# Designing a minibinder against a DUF2089 protein

How can a small protein grip a helical surface where leucine and valine lie among arginines and lysines? It has to cover the nonpolar side chains while leaving the neighbouring charges either paired or in water. That is the problem at this site on a DUF2089 domain-containing protein from Chloroflexota.

Target sequence: MAVKFNFICIGVDILKSMPVSCPFCGGELLVREFYCRRCDTACRGHFEPGPVAGFDEEKLPILRRFARLSPQQLELLEAFVRCEGKLNRLQDELGVSYPKLRNLLNDMLASLGYTPEGEEEAAKSDRGKILDDLAAGKISVAEATRLLKETRP

Starting binder, 88 residues: GKPPKIKEIKEENAMMLEYEFDGFKIYFLINYEEGYGFLVFSAPNNDLYDLDDLEDEDEIEELAEYYAPEDERAKDFIIKAYKLYKNR

None of these binders has been made or assayed, and every structure and outcome comes from computation. Each step alters the reference, meaning the best design so far. Changes are always in the binder, which begins with its strands lying across the target's Leu131, Val141, Thr145 and Leu148.

## The first helix and the strands

What happens with Glu59→Met and Glu62→Asp, both in the first helix?

Prediction: The variant is expected to be a stronger binder and becomes the reference. Neither glutamate has a steady partner. Met59 settles against the target's Leu87, Asn88, Gln91 and Tyr98, while Asp62 touches Ser97 and Tyr98 and hydrogen-bonds to Gln91 and the Tyr98 backbone. The binder's Tyr49, Leu54 and Glu55 also gain contacts. A flexible nonpolar chain beside a short hydrogen-bond acceptor seems to suit this second patch, though their shares cannot be separated.

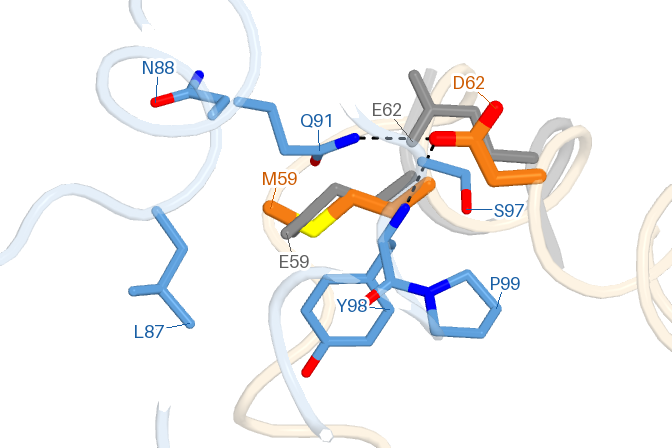
Glu59→Met and Glu62→Asp near the target's Leu87, Gln91 and Tyr98, with the old binder laid onto the new pose (old side chains gray, new ones orange, target residues blue). In every panel, a dashed line is a polar contact in that particular model; only those that persist from model to model count as bonds in the text.

How do Phe21→Val in strand 2 and Asn46→Tyr in strand 5 fare?

Prediction: The modelled interaction is about as strong as before, and the reference stays. Position 21 has no steady target contact with either residue. Tyr46 keeps the backbone hydrogen bond to the target's Arg127, which needs no particular side chain, and adds packing against Arg127, Gly128 and Leu131. The extra contact brings no net gain.

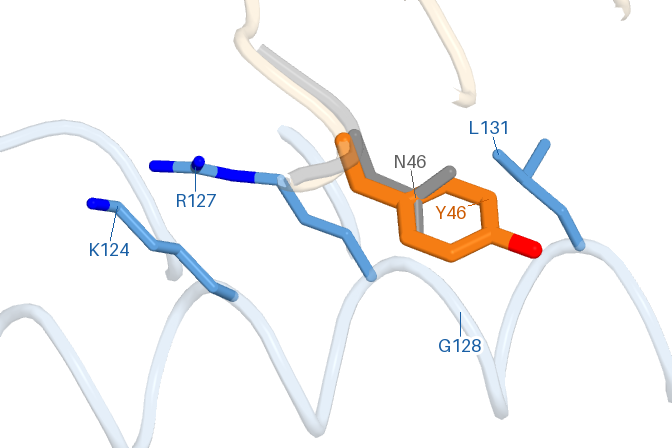
Asn46→Tyr with the target's Lys124, Arg127, Gly128 and Leu131.

## The loop before the first helix, and nearby changes

What about Glu18→Lys in strand 2 with Leu54→Ile in this loop?

Prediction: The calculation has no preference, so neither change is kept. The charge reversal falls at a position with no lasting target partner. Ile54 rests on the target's Tyr98 as leucine does, suggesting that either aliphatic shape can cover the ring.

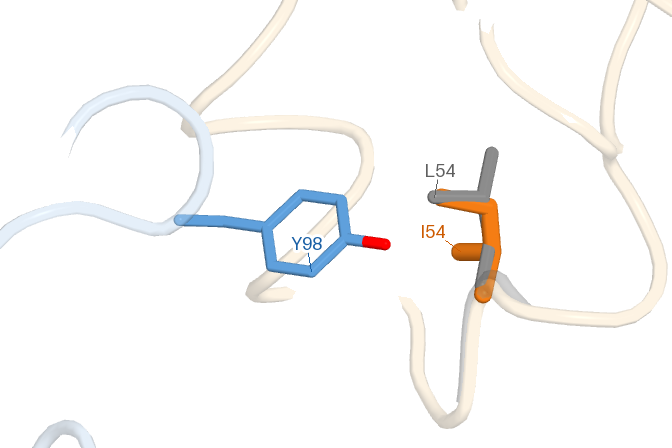
Leu54→Ile beside the target's Tyr98.

What follows from Asp53→Leu in the loop and Tyr66→Phe in the first helix?

Prediction: This pair is predicted to bind more weakly and is dropped. Asp53 forms a salt bridge with the target's Arg102, whereas leucine only grazes Tyr98. Phe66 still lies against Pro99, but the binder's Leu48, Glu55 and Asp62 each lose some packing. The missing charge pair is a plausible cause, although the missing hydroxyl may contribute.

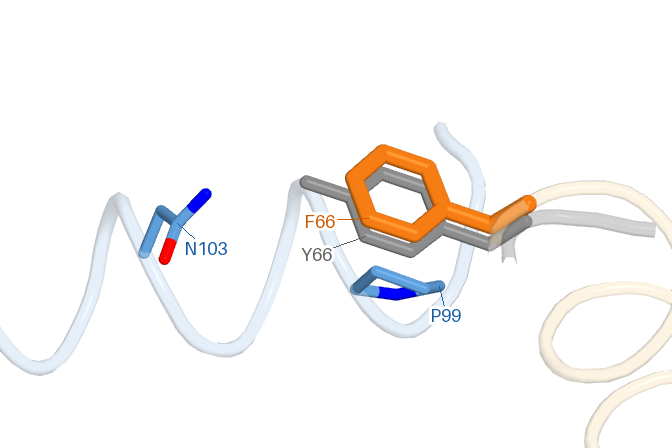
Tyr66→Phe with the target's Pro99 and Asn103.

## Strands 3 and 4, with changes elsewhere

How does the binder respond to Leu29→Val in strand 3 and Tyr66→His in the first helix?

Prediction: It performs much like the reference in silico, and the reference stands. The shorter Val29 keeps the target's Thr145 but no longer reaches Leu148, and the binder's Leu48 loses touch with Arg152. His66 takes over the contact with Pro99, so that surface apparently accepts more than one kind of ring.

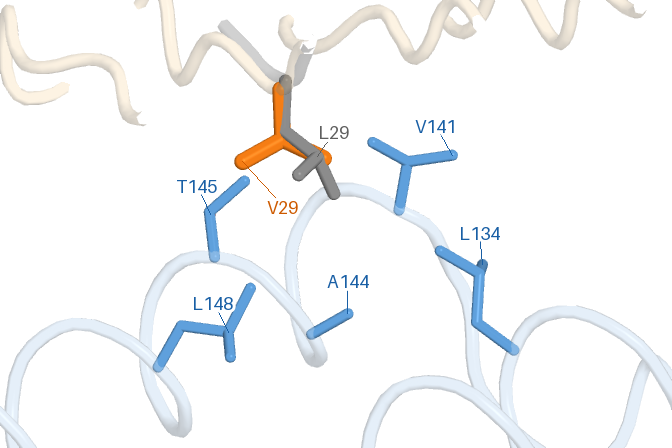
Leu29→Val among the target's Leu134, Val141, Ala144, Thr145 and Leu148.

What comes of Ile30→Gly in strand 3 and Ala74→Gly in the second helix?

Prediction: The design is predicted to bind more tightly, and both glycines are carried forward. Ile30 only brushes the target's Thr145, and Gly30 brushes Thr145 and Val141. Position 74 has no steady contact before or after. Elsewhere the binder's Ile9 gains Leu134 while Leu48 loses Arg152. These small shifts do not explain the improvement.

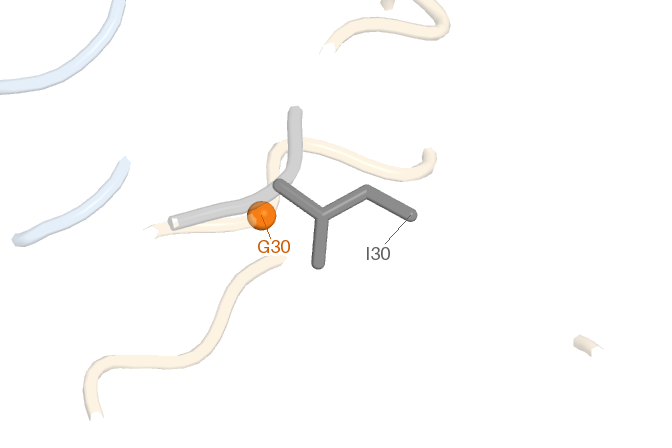
Ile30→Gly, with no target residue near enough to be drawn.

Where do Phe38→Gln in strand 4 and the loop change Leu54→Phe lead?

Prediction: The pair is strongly disfavored by the calculation, yields no reliable complex, and is discarded. In the reference, Phe38 lies against the target's Thr145, Leu148, Lys149 and Arg152, and Leu54 against Tyr98. Polar glutamine would be a poor substitute for that broad ring, while Phe54 may crowd the tyrosine. Either could be responsible.

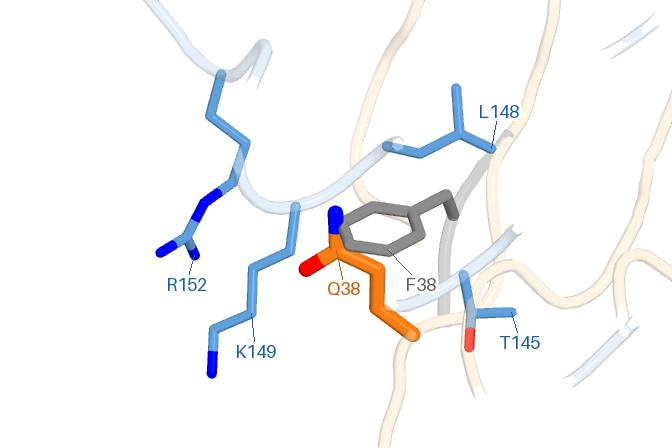
Phe38→Gln laid onto the earlier design's pose, with the target's Thr145, Leu148, Lys149 and Arg152.

What is the effect of Tyr36→Asp in strand 4 and Ala43→His in a loop?

Prediction: Expected binding is essentially unchanged, and the variant is set aside. Tyr36 packs against the target's Thr145 and Lys149; aspartate gives up the threonine but forms a salt bridge with the lysine. The binder's Leu29 shifts from Thr145 to Ala144, Asn31 loses its hydrogen bond to Thr145, and Glu34 loses packing on Arg146. The new charge pair may offset these losses. Neither residue at 43 engages the target steadily.

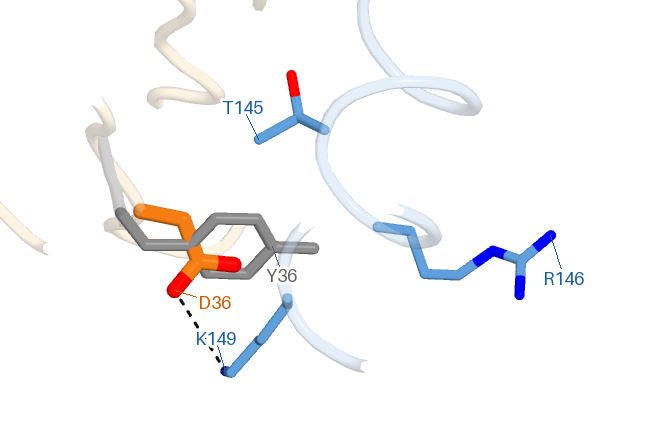
Tyr36→Asp beside the target's Thr145, Arg146 and Lys149.

## Around the target's Val141, Tyr98 and Leu148

What do Glu11→Asp, in the loop after strand 1, and Leu63→Met, in the first helix, do?

Prediction: The two designs come out about level in silico, so the reference holds. Like glutamate, Asp11 touches the target's Ser140 and Val141 and hydrogen-bonds to the backbone of Val141 and Ala142. Met63 covers Tyr98 and Pro99 as leucine does, and the binder's Tyr67 also reaches Pro99. Both changes preserve the original chemistry, which probably explains the tolerance.

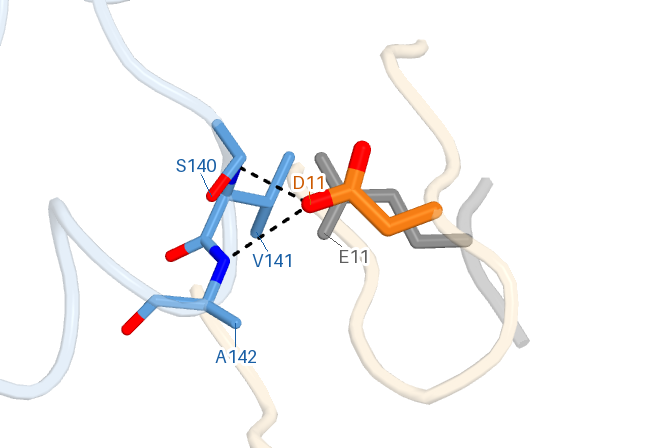
Glu11→Asp at the target's Ser140, Val141 and Ala142.

How does methionine fare in strand 5 and the first helix, with Leu48→Met and Asp62→Met?

Prediction: The modelled interaction gets much weaker, and neither change is retained. Met48 keeps leucine's contacts with the target's Arg127 and Leu148 and adds Arg152. Met62, however, has no steady partner, so the hydrogen bonds to Gln91 and the Tyr98 backbone disappear, making it the likelier cause. The binder's Ile9 and Met16 also lose Leu134, and Phe38 loses Thr145. New polar links from Asn46 and Asp47 to the target's Lys124 do not compensate.

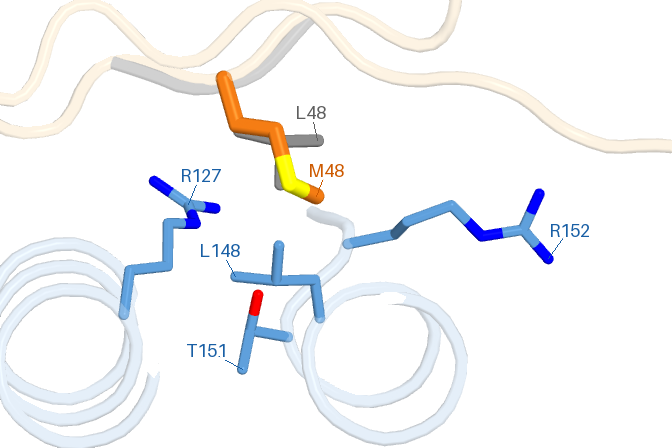
Leu48→Met with the target's Arg127, Leu148, Thr151 and Arg152, the old binder laid onto the new pose.

What results from Tyr49→Leu in strand 5 and Asp53→Tyr in the following loop?

Prediction: The variant underperforms badly in silico, with no dependable placement on the target, and is dropped. In the current reference, Tyr49 packs against the target's Tyr98, which Asp53 only skims. The pair removes an aromatic contact and replaces a small acid with a bulky ring. Both variants lacking Asp53 are disfavored, but each carries another change.

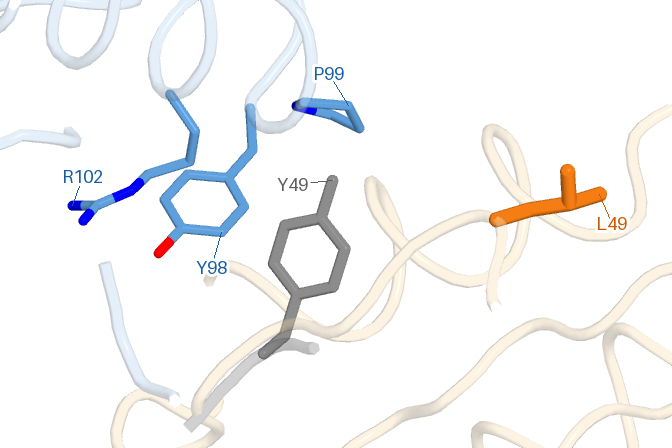
Tyr49→Leu laid onto the earlier design's pose, near the target's Tyr98, Pro99 and Arg102.

What happens with Met16→Arg in strand 2 and Leu63→His in the first helix?

Prediction: This is expected to be a far weaker binder, and its pose is too uncertain to interpret. The reference stays. There, Met16 covers the target's Leu134 and Val141, and Leu63 covers Tyr98 and Pro99. Putting charged or polar groups against these nonpolar surfaces probably costs hydration without supplying a good partner.

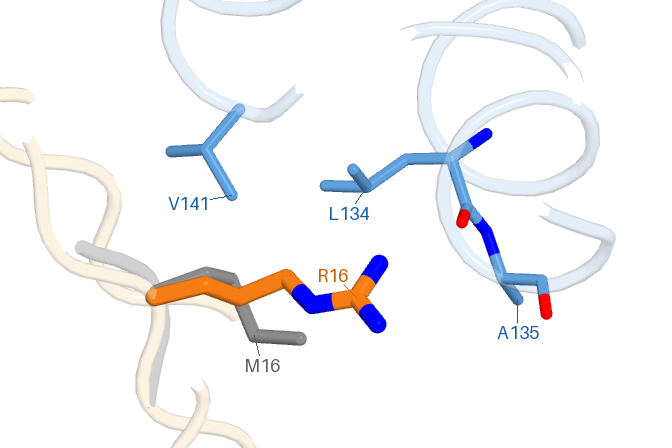
Met16→Arg laid onto the earlier design's pose, by the target's Leu134, Ala135 and Val141.

How about Val40→Lys in strand 4 together with Leu54→Glu in the loop?

Prediction: The calculation heavily disfavors the pair and finds no trustworthy pose, so it is not kept. Val40 ordinarily meets the target's Leu131, and Leu54 meets Tyr98. Each change puts a charge at a hydrophobic contact, a likely penalty, though the two effects cannot be told apart.

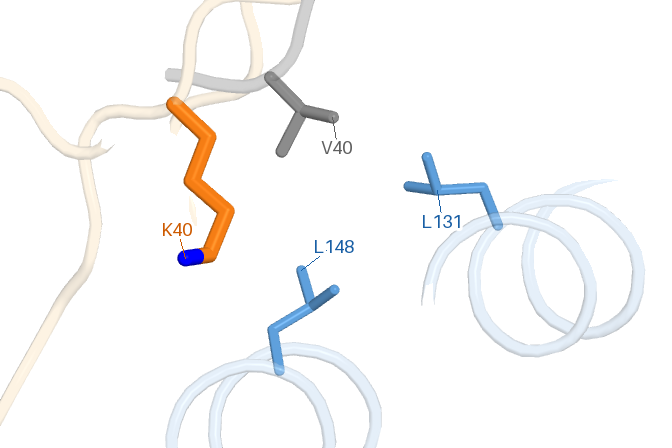
Val40→Lys laid onto the earlier design's pose, with the target's Leu131 and Leu148.

## Strand 5 and the binder's loops

What is the outcome of Leu48→Arg in strand 5 and Glu55→Asp in the loop?

Prediction: The design is predicted to bind much more weakly, lacks a convincing pose, and is discarded. Leu48 packs against the target's Arg127 and Leu148, where arginine would bring like charges together. Glu55 touches Lys86, Leu87 and Asn88 and hydrogen-bonds to the backbone of the latter two, which a shorter aspartate might not reach. Both explanations remain possible.

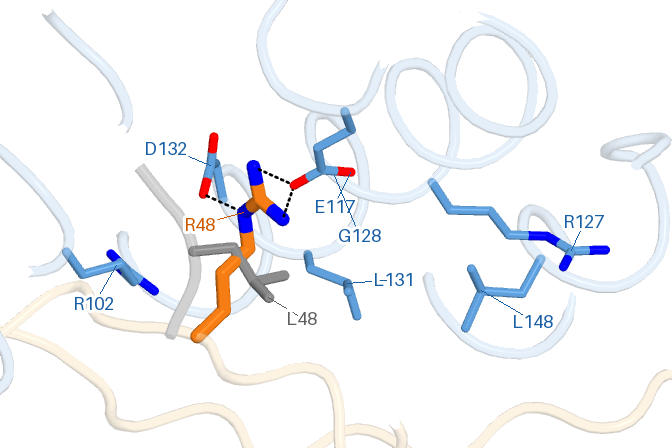
Leu48→Arg with target residues including Arg127, Leu131 and Leu148.

What if Leu48→Ile is combined with the loop change Leu54→Phe?

Prediction: The modelled interaction gets weaker, leaving the reference in place. Ile48 retains the target's Arg127 and Leu148 and adds Arg152. Phe54 still meets Tyr98, but the binder's Met59 loses Asn88 and Gln91. The larger ring may disturb packing in this patch, which would also fit the earlier Phe54 variant.

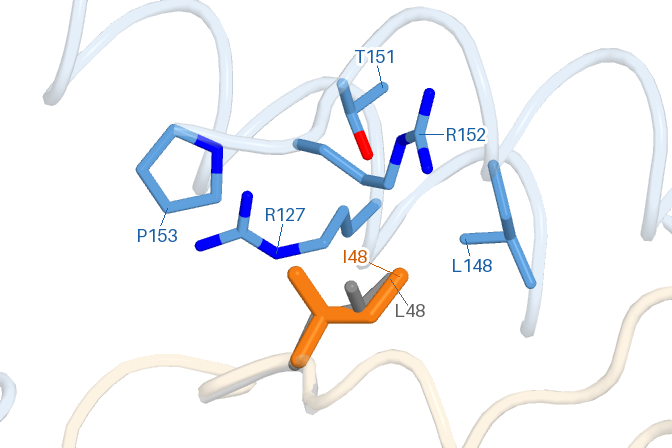
Leu48→Ile near the target's Arg127, Leu148, Thr151 and Arg152.

How do the loop change Glu11→Gln and Ala14→Val in strand 2 compare?

Prediction: They underperform in silico and are not adopted. Gln11 has no steady contact, giving up glutamate's hydrogen bonds to the target's Val141 and Ala142 backbone. Val14 touches those residues as alanine does, while the binder's Ile9 loses Leu134 and Asn31 loses Thr145. Since aspartate preserves the bonds, a negative charge seems to suit these backbone groups at the start of a helix. Valine's bulk could also interfere.

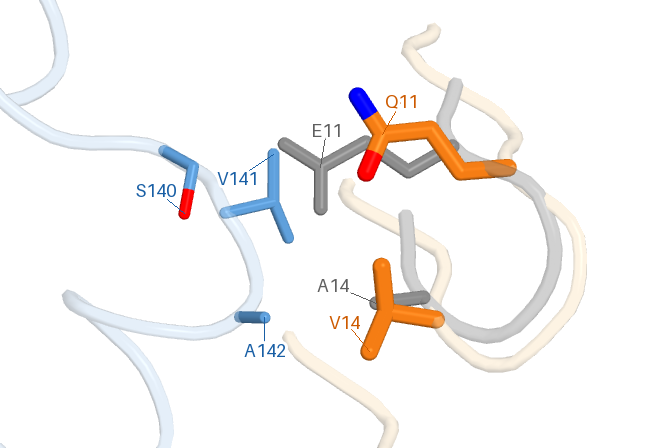
Glu11→Gln and Ala14→Val at the target's Ser140, Val141 and Ala142.

What happens when Gly30→Ile restores the original strand 3 residue alongside Leu48→Ile?

Prediction: Computed binding stays about the same, and the reference is kept. Ile30, like glycine, hardly touches the target's Val141 and Thr145. Ile48 again packs against Arg127, Leu148 and Arg152. Unless the changes cancel, glycine is not essential at 30, and Phe54 is the more probable cause of the earlier decline with Ile48.

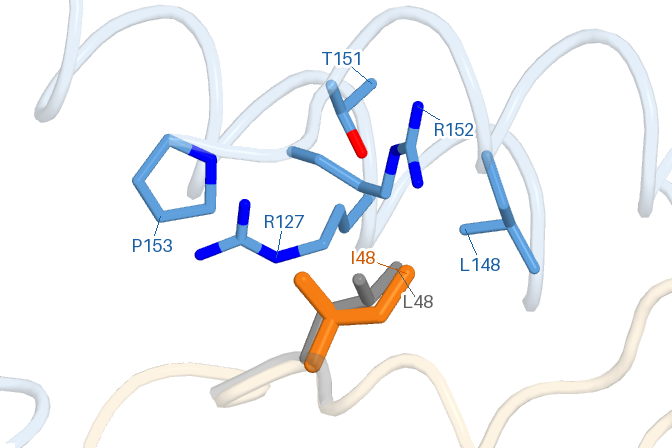
Leu48→Ile with the target's Arg127, Leu148, Thr151 and Arg152.

## The whole interface

The best design overall carries Glu59→Met, Glu62→Asp, Ile30→Gly and Ala74→Gly. It is predicted to bind more tightly than the start, and its interface is modelled with confidence.

Final sequence: GKPPKIKEIKEENAMMLEYEFDGFKIYFLGNYEEGYGFLVFSAPNNDLYDLDDLEDEDMIEDLAEYYAPEDERGKDFIIKAYKLYKNR

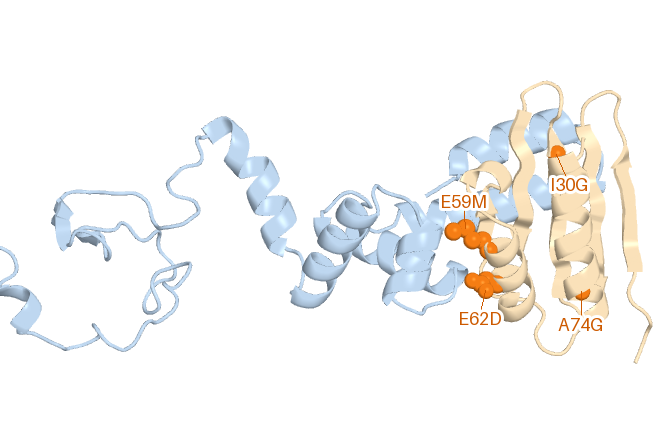
The final complex, with the target pale blue, the binder pale orange and side chains that differ from the start as orange spheres.

What does this target want from a binder?

The predictions favor covering two patches, though paired changes make each position's role an inference. On the first, the binder's Ile9, Met16, Phe38, Val40 and Leu48 supply nonpolar cover for the target's Leu131, Leu134, Val141 and Leu148. An acid at binder position 11, glutamate or aspartate, meets the backbone of Val141 and Ala142.

Around the target's Tyr98, the predictions favor Met59 with the hydrogen-bonding Asp62, supported by Tyr49, leucine or isoleucine at 54, and leucine or methionine at 63. Glu55 supplies hydrogen bonds to the neighbouring target backbone. Binder positions 29, 36, 46 and 66 appear more permissive.

The calculations argue against charged or polar side chains at binder positions 16, 38, 40, 48, 54 and 63, against a bulky ring at 54, and against removing the acids at 11, 53 and 62.